Engineer: The target is a metal-binding protein from Thermotogota: MLFLFFGKKKKNLDRDPFYREKGALVVYIKCDRCGEVFRSHLRRGYDFIVDYDNPGVPYKIDKLYVGSKCPNRIHLVATFTSSYKPVSVSIEGGSFITKEEYEDAQKQ

The starting design is an 86-residue minibinder: NDPEAEDYYDFFDEDDEEFDRIMDMIYIFMMFIIQMLLRLLQKKTKKKKNKKKKKKKVKKIKKKLMKLMDRYYFELRRKMRKLLRQ

The two are predicted to dock like this:
């Protein structure tokens, strides 16, 4: 089975939203209400919950983002293979943006 | 000093999907073997009194072993990636 259907039911399924850097996955997010942007590091050993009873999908993140000027809460939940390839990705209250979009927003 | 804490955890570039698929299968297989061995161990000890206390002990051992195997898998993966880069 191809994992093209990484469980991205709520948002765009066209691409993997996680950027791969040394020691971390990085995700860029925009608040759906106020447009505030976030850059989040997801580090092995700190941010991933391990499910030893599901070795096909052993890793999970469950993150909450709250901005500085908006009461909106952004909830990111994702699961991964042991190679940290996303299997399911769900985001509520926000949307994934590209690194370039994040950097452009920081210049304003 | 010690540069190896999280620094040798390399999240992967996109050109190695076959490697990732193989290593994911190895992870699944390793965890399956540990579960089978633990089931066998539990079977051998069912004659003892205090079965409830013993069941709790086996569950604790299982969690420890699976955490250890996850660490071994990560080290194996890191070493294999290093060899492939050469």
């Amino acid at each position: 089975m191809l994992f093209l259907f990484f469980g991205k039911k709520k948002k765009n399924l066209d691409r993997d939203p996680f950027y791969r850097e040394k020691g971390a996955l990085v995700v860029y997010i925009k608040c759906d209400r106020c447009g505030e942007v976030f850059r989040s590091h997801l580090r092995r050993g700190y941010d991933f919950i391990v499910d030893y009873d599901n070795p096909g999908v052993p890793y999970k993140i469950d993150k909450l983002y709250v901005g500085s000027k908006c009461p909106n809460r952004i909830h990111l939940v994702a699961t991964f293979t042991s190679s940290y390839k996303p299997v399911s990705v769900s985001i509520e209250g926000g949307s994934f943006i590209t690194k370039e979009e994040y950097e452009d927003a920081q210049k304003q | 000093n010690d540069p190896e804490a999280e620094d040798y955890y390399d999240f992967f570039d996109e050109d190695d999907e076959e490697f990732d698929r193989i290593m994911d299968m190895i992870y699944i297989f390793m965890m399956f073997i540990i579960q089978m061995l633990l089931r066998l161990l539990q079977k051998k000890t069912k004659k003892k009194k205090n079965k409830k206390k013993k069941k709790k002990k086996v569950k604790k051992i299982k969690k420890k072993l699976m955490k250890l195997m996850d660490r071994y898998y990560f080290e194996l993966r890191r070493k294999m990636r290093k060899l492939l880069r050469q």

Where do they meet?

Analyst: The structures and outcomes here are a structural model's predictions, likely but unverified by measurement. The site is mostly loops, including target Arg44, the stretch from Tyr52 to Pro58, and the stretch from Thr81 to Lys85. The binder approaches with two helices and a loop near its N-terminus.

Engineer: Does Phe11→Ile + Lys62→Arg + Met66→Phe + Leu84→Ala reduce the binder's affinity?

Analyst: No, predicted affinity increases, and this becomes the working design. Binder positions 11, 62 and 66 keep their respective target partners, Tyr84, Asp53 and Tyr52, while position 84 has no stable contact. In the binder's loop, Asp10 now reaches target Lys22 and Gly23, and Phe12 reaches target Arg44. No single edit can take the credit.

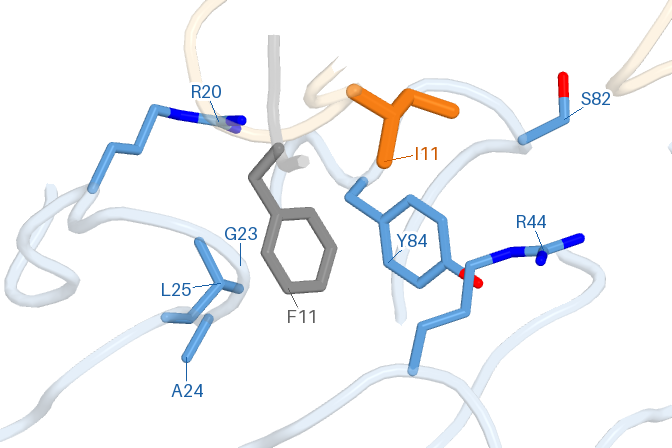
Phe11→Ile, with the old side chain gray, the new one orange, and target residues including Arg44 and Tyr84 blue. Here and below, any dashes link polar atoms that lie close in one sampled model; the text follows the consensus of the predictions, so the two can differ.

Engineer: How does Arg62→His look for binding?

Analyst: Unremarkable, with predicted binding about unchanged. This second-helix position trades a salt bridge to target Asp53 for packing against target Tyr52, perhaps an even exchange. Arg62 stays.

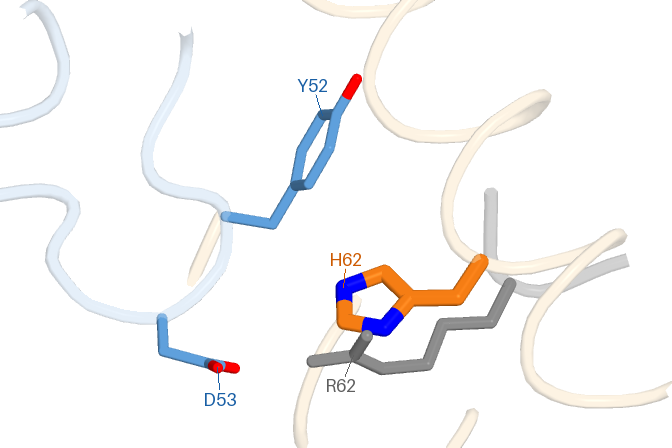
Arg62→His beside target Tyr52 and Asp53.

Engineer: Imagine a variant differing from the working design only by Asp20→Asn. How would its affinity compare?

Analyst: Higher, by prediction, so Asn20 is kept. This first-helix residue still contacts target Ser83 but loses its salt bridge to target Lys85, which now forms a hydrogen bond with binder Glu14's backbone. Binder Tyr8 and Met31 also gain contacts, while Arg62 loses its salt bridge. The new arrangement may outweigh both lost charge pairs.

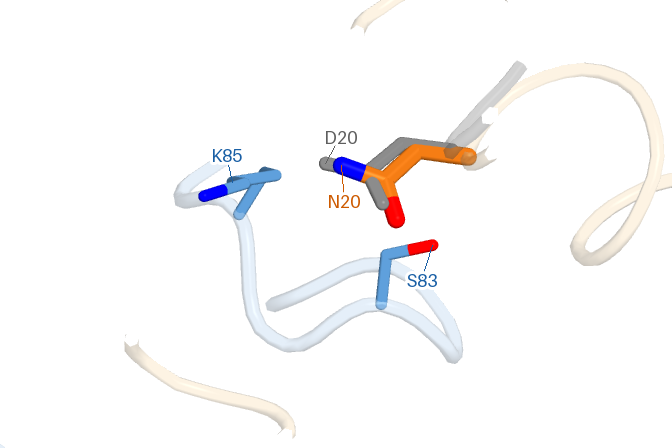
Asp20→Asn beside target Ser83 and Lys85.

Engineer: With Ile28→Ala, is binding tightened or loosened?

Analyst: Neither, as modelled. The smaller side chain in the first helix keeps target Pro55 but loses Gly56. Neighbouring binder Tyr27 leaves target Pro55 and gains Tyr59, possibly compensating. Ile28 stays.

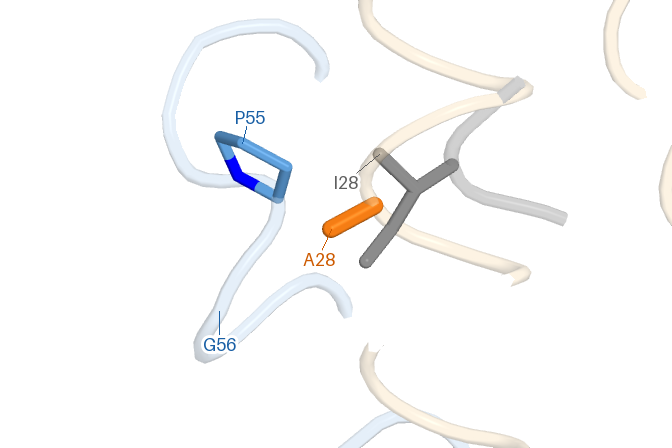
Ile28→Ala beside target Pro55 and Gly56.

Engineer: If the Tyr27→Phe variant were made, would it lose grip on the target?

Analyst: No, its grip is expected to tighten, and Phe27 joins the working design. The first-helix ring still rests against target Pro58 and Ser82, though no longer Pro55. Removing the hydroxyl may make the ring easier to bury, but the contacts alone don't explain the gain.

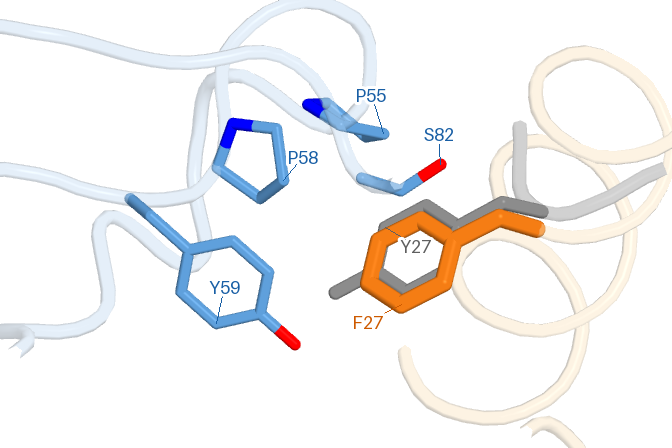
Tyr27→Phe among target Pro55, Pro58, Tyr59 and Ser82.

Engineer: Does Phe12→Gln reduce affinity?

Analyst: Yes, predicted affinity falls sharply, so Phe12 stays. In the working design, this loop residue nestles among target Gly23, Ala24, Leu25, Arg44, Phe48 and Tyr84. Glutamine touches only target Arg20, the binder shifts, and its Asp10, Glu14 and Asn20 lose hydrogen bonds. A flexible polar amide probably cannot replace the ring as an anchor in this largely nonpolar pocket.

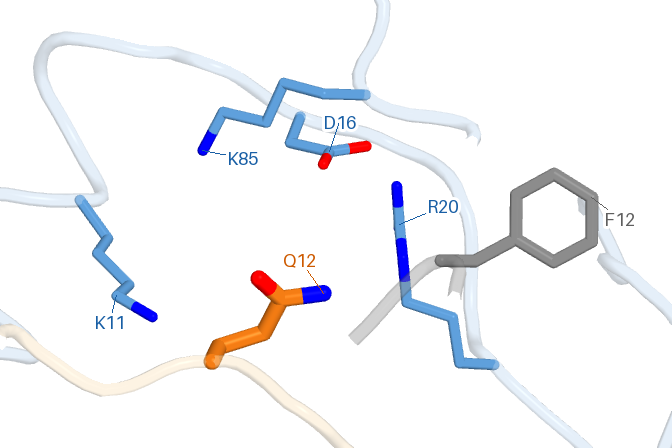
Phe12→Gln near target Arg20 and Lys85, with the old binder laid onto the new pose.

Engineer: How does Glu4→Asp + Met31→Leu + Gln35→Asn + Phe74→Leu look for binding?

Analyst: Poor; predicted binding deteriorates, and none is kept. In the first helix, Gln35 hydrogen-bonds to the backbone of target Tyr52, a residue the shorter asparagine only grazes. Both leucines retain their positions' partners, and Asp4 loses a marginal touch on target Lys22. Binder Phe66 also loses target Val50 and Tyr59, although Arg62 regains its salt bridge. The lost hydrogen bond and packing are plausible causes, but the edits aren't separated.

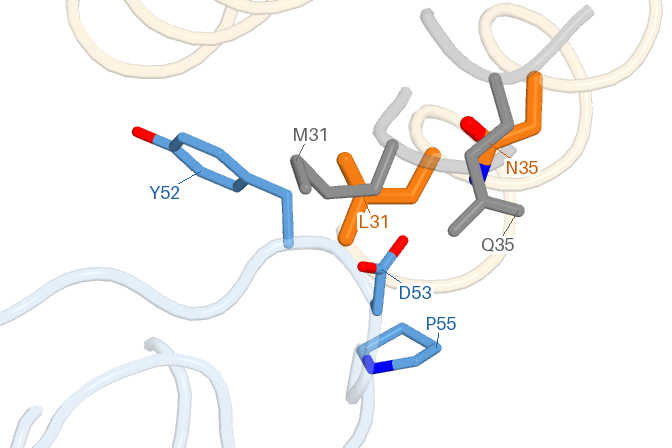
Met31→Leu + Gln35→Asn beside target Tyr52, Asp53 and Pro55.

Engineer: Suppose only Asp70→Glu is changed. How would affinity compare?

Analyst: Computed affinity is comparable. The longer acid in the second helix keeps the hydrogen bond to target Tyr59 but loses the salt bridge to target Arg44, suggesting that this bridge is dispensable. Asp70 stays.

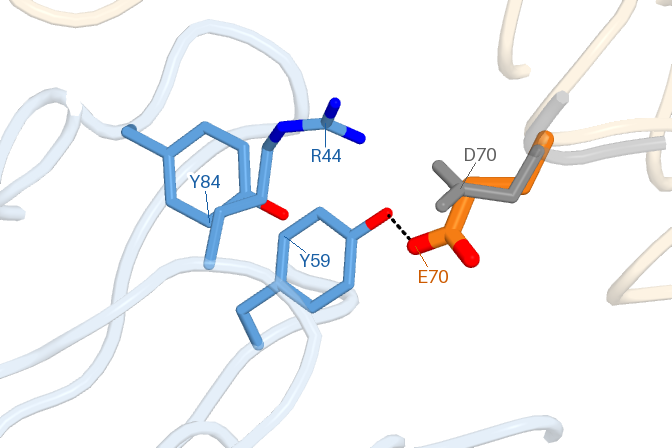
Asp70→Glu near target Arg44, Tyr59 and Tyr84.

Engineer: With Glu6→Asp, is binding tightened or loosened?

Analyst: Seemingly neither, in the prediction. Neither acid makes a lasting target contact from this part of the loop, so length probably matters little. Glu6 stays.

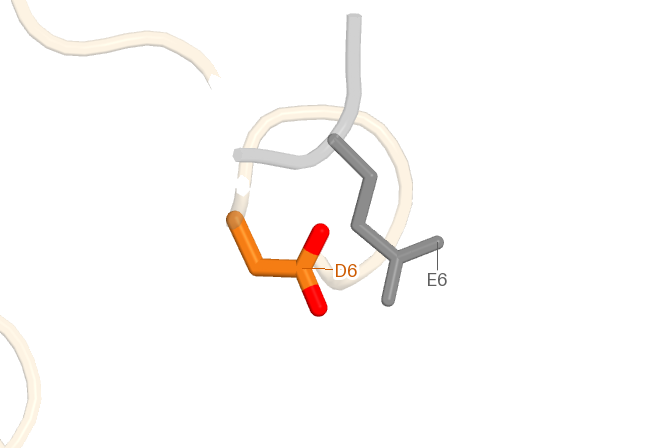
Glu6→Asp, with the old binder laid onto the new pose and no target residue close enough to draw.

Engineer: Would a Phe12→Val + Phe27→Tyr + Arg62→Asn + Phe74→Val variant lose grip?

Analyst: Yes, its modelled grip loosens greatly, and the working design stands. Val12 retains only target Tyr84 from the ring's pocket, Asn62 loses target Tyr52, and Val74 hardly reaches target Arg44. Tyr27 regains target Pro55 but reverses an earlier improvement. The binder shifts and sheds the same hydrogen bonds as with Phe12→Gln, which points toward position 12 without isolating it.

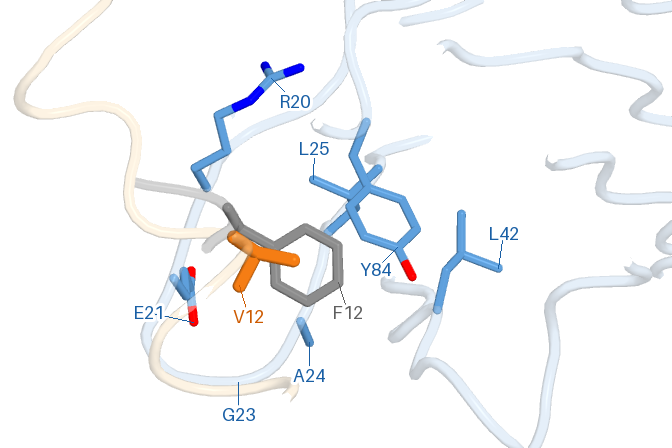
Phe12→Val near target Gly23, Ala24, Leu25 and Tyr84.

Engineer: Does Asp2→Pro reduce affinity?

Analyst: No, predicted affinity seems steady. Proline restricts the backbone, but neither residue holds onto the target from this end of the binder. Asp2 stays.

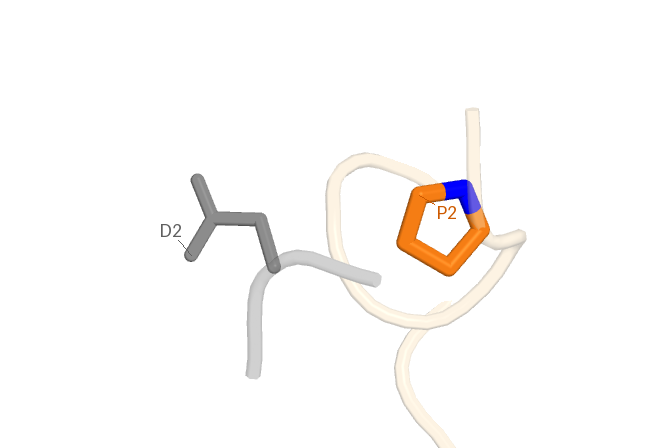
Asp2→Pro, with the old binder laid onto the new pose and no target residue near enough to show.

Engineer: How does Ile28→Val look for binding?

Analyst: Unremarkable; computed binding is much the same, and Ile28 remains. Like alanine, valine keeps target Pro55 and gives up Gly56. Together, the two variants suggest that extra bulk here adds little.

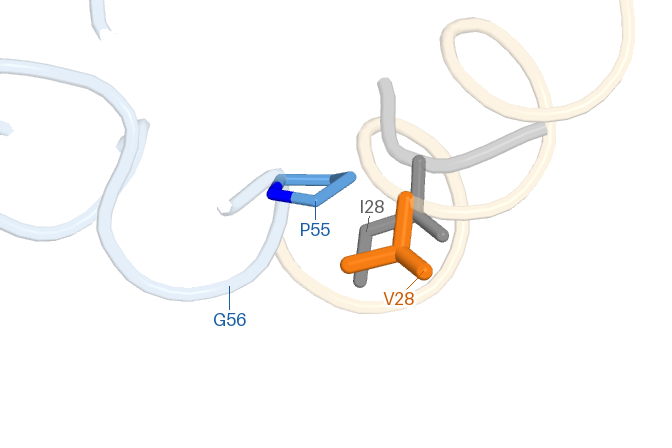
Ile28→Val beside target Pro55 and Gly56.

Engineer: Imagine the working design with Phe74→Leu alone. How would its affinity compare?

Analyst: Roughly unchanged, by prediction, so Phe74 stays. Leucine still lies against target Arg44 from the second helix, though binder Asp70 loses its hydrogen bond to target Tyr59. A ring seems unnecessary here, and this edit alone probably doesn't explain the decline of the earlier variant containing it.

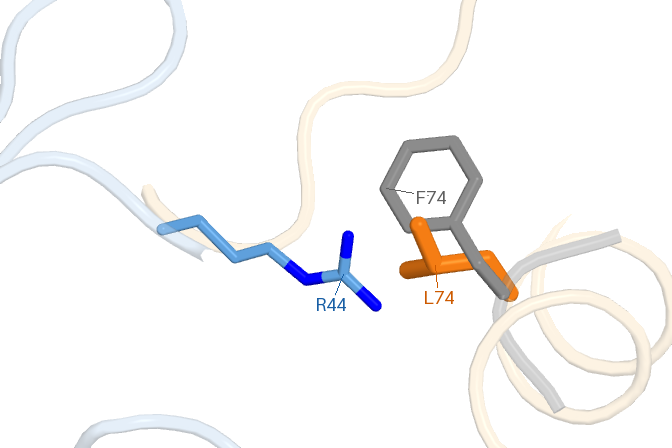
Phe74→Leu beside target Arg44.

Engineer: With Phe66→Gly, is binding tightened or loosened?

Analyst: Greatly loosened, as modelled, so Phe66 stays. Its ring extends from the second helix across target Val50, Tyr52 and Tyr59, whereas glycine offers only a backbone hydrogen bond to Tyr52. The binder moves, and its Asn20 and Asp24 lose hydrogen bonds to target Ser83. Lost hydrophobic packing is the likely cause, and glycine may also destabilize the helix.

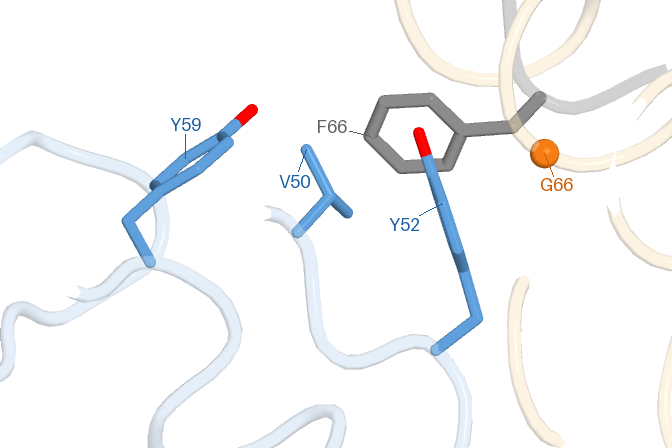
Phe66→Gly beside target Val50, Tyr52 and Tyr59.

Engineer: If Glu4→Tyr + Asp24→Tyr + Phe27→Leu + Arg62→Leu were made, would the binder lose grip?

Analyst: Yes, its expected grip is far weaker, and none is kept. The model cannot place this variant reliably, so its contacts are unknown. In the working design, first-helix Asp24 hydrogen-bonds to target Ser82 and Ser83, where a bulky tyrosine might not fit, but the other edits could also be responsible.

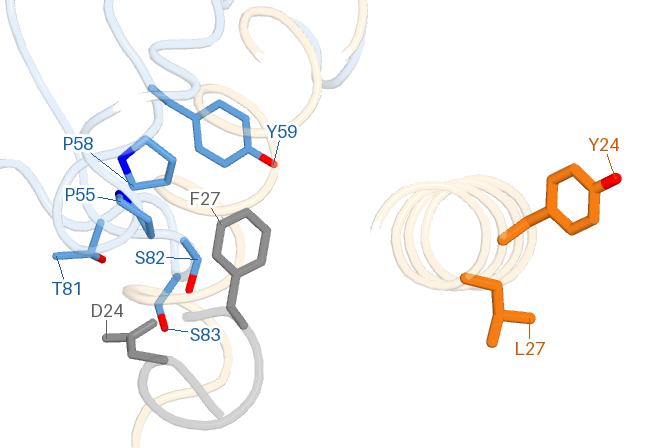
Asp24→Tyr + Phe27→Leu near target Pro58, Ser82 and Ser83, with the variant laid onto the earlier design's pose.

Engineer: Does Phe27→Leu alone reduce affinity?

Analyst: Yes, predicted affinity drops steeply, and Phe27 stays. Again there is no dependable placement. Both tyrosine and phenylalanine lie against target Pro58 and Ser82, so this spot probably needs a flat aromatic face, a common partner for proline. This edit could account for the previous variant's decline, leaving the effect of Asp24→Tyr unresolved.

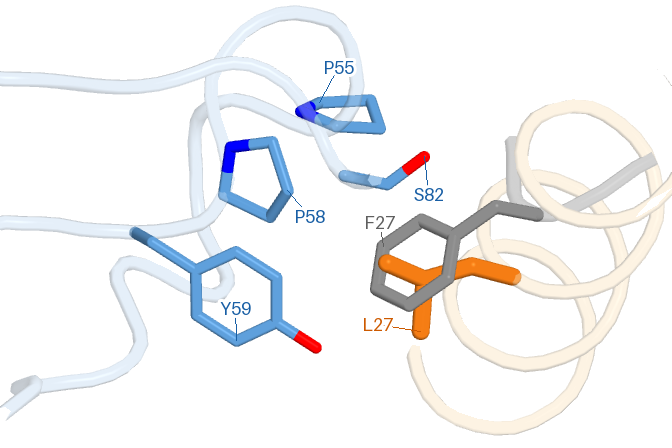
Phe27→Leu with target Pro55, Pro58, Tyr59 and Ser82.

Engineer: Which design is best overall?

Analyst: The one carrying Phe11→Ile + Asp20→Asn + Tyr27→Phe + Lys62→Arg + Met66→Phe + Leu84→Ala. It is predicted to bind far better than the start, with a confidently modelled interface: NDPEAEDYYDIFDEDDEEFNRIMDMIFIFMMFIIQMLLRLLQKKTKKKKNKKKKKKKVKKIRKKLFKLMDRYYFELRRKMRKLARQ

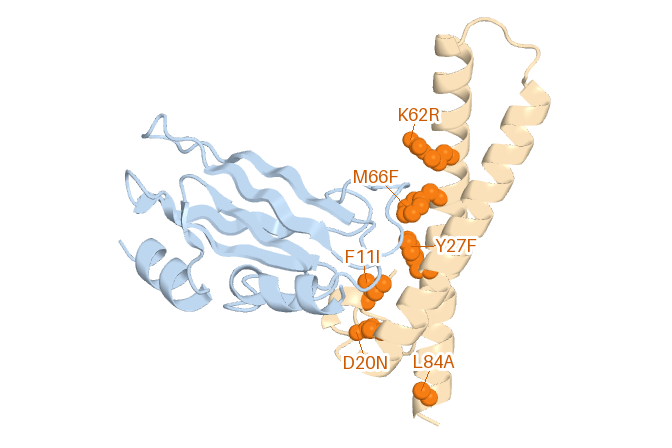
The whole final complex, with the target pale blue, the binder pale orange, and side chains that differ from the start as orange spheres.

Engineer: What does this target want from a binder?

Analyst: The predictions favor an aromatic anchor on each binder segment: Phe12 from the loop in the pocket around target Leu25, Phe48 and Tyr84; Phe27 from the first helix against target Pro58 and Ser82; and Phe66 from the second across target Val50, Tyr52 and Tyr59.

Around these, they favor neutral asparagine over aspartate at binder position 20, beside target Ser83. Binder Asp24, Tyr73 and Arg77 also hydrogen-bond to the target's Ser82 and Ser83 stretch, and binder Gln35 to target Tyr52, though none is tested alone. Individual salt bridges appear expendable, and binder positions 28 and 74 tolerate the smaller hydrophobic residues tried singly.

The edits to avoid are those that strip an anchor of its ring: glutamine at 12, glycine at 66, and even hydrophobic leucine at 27.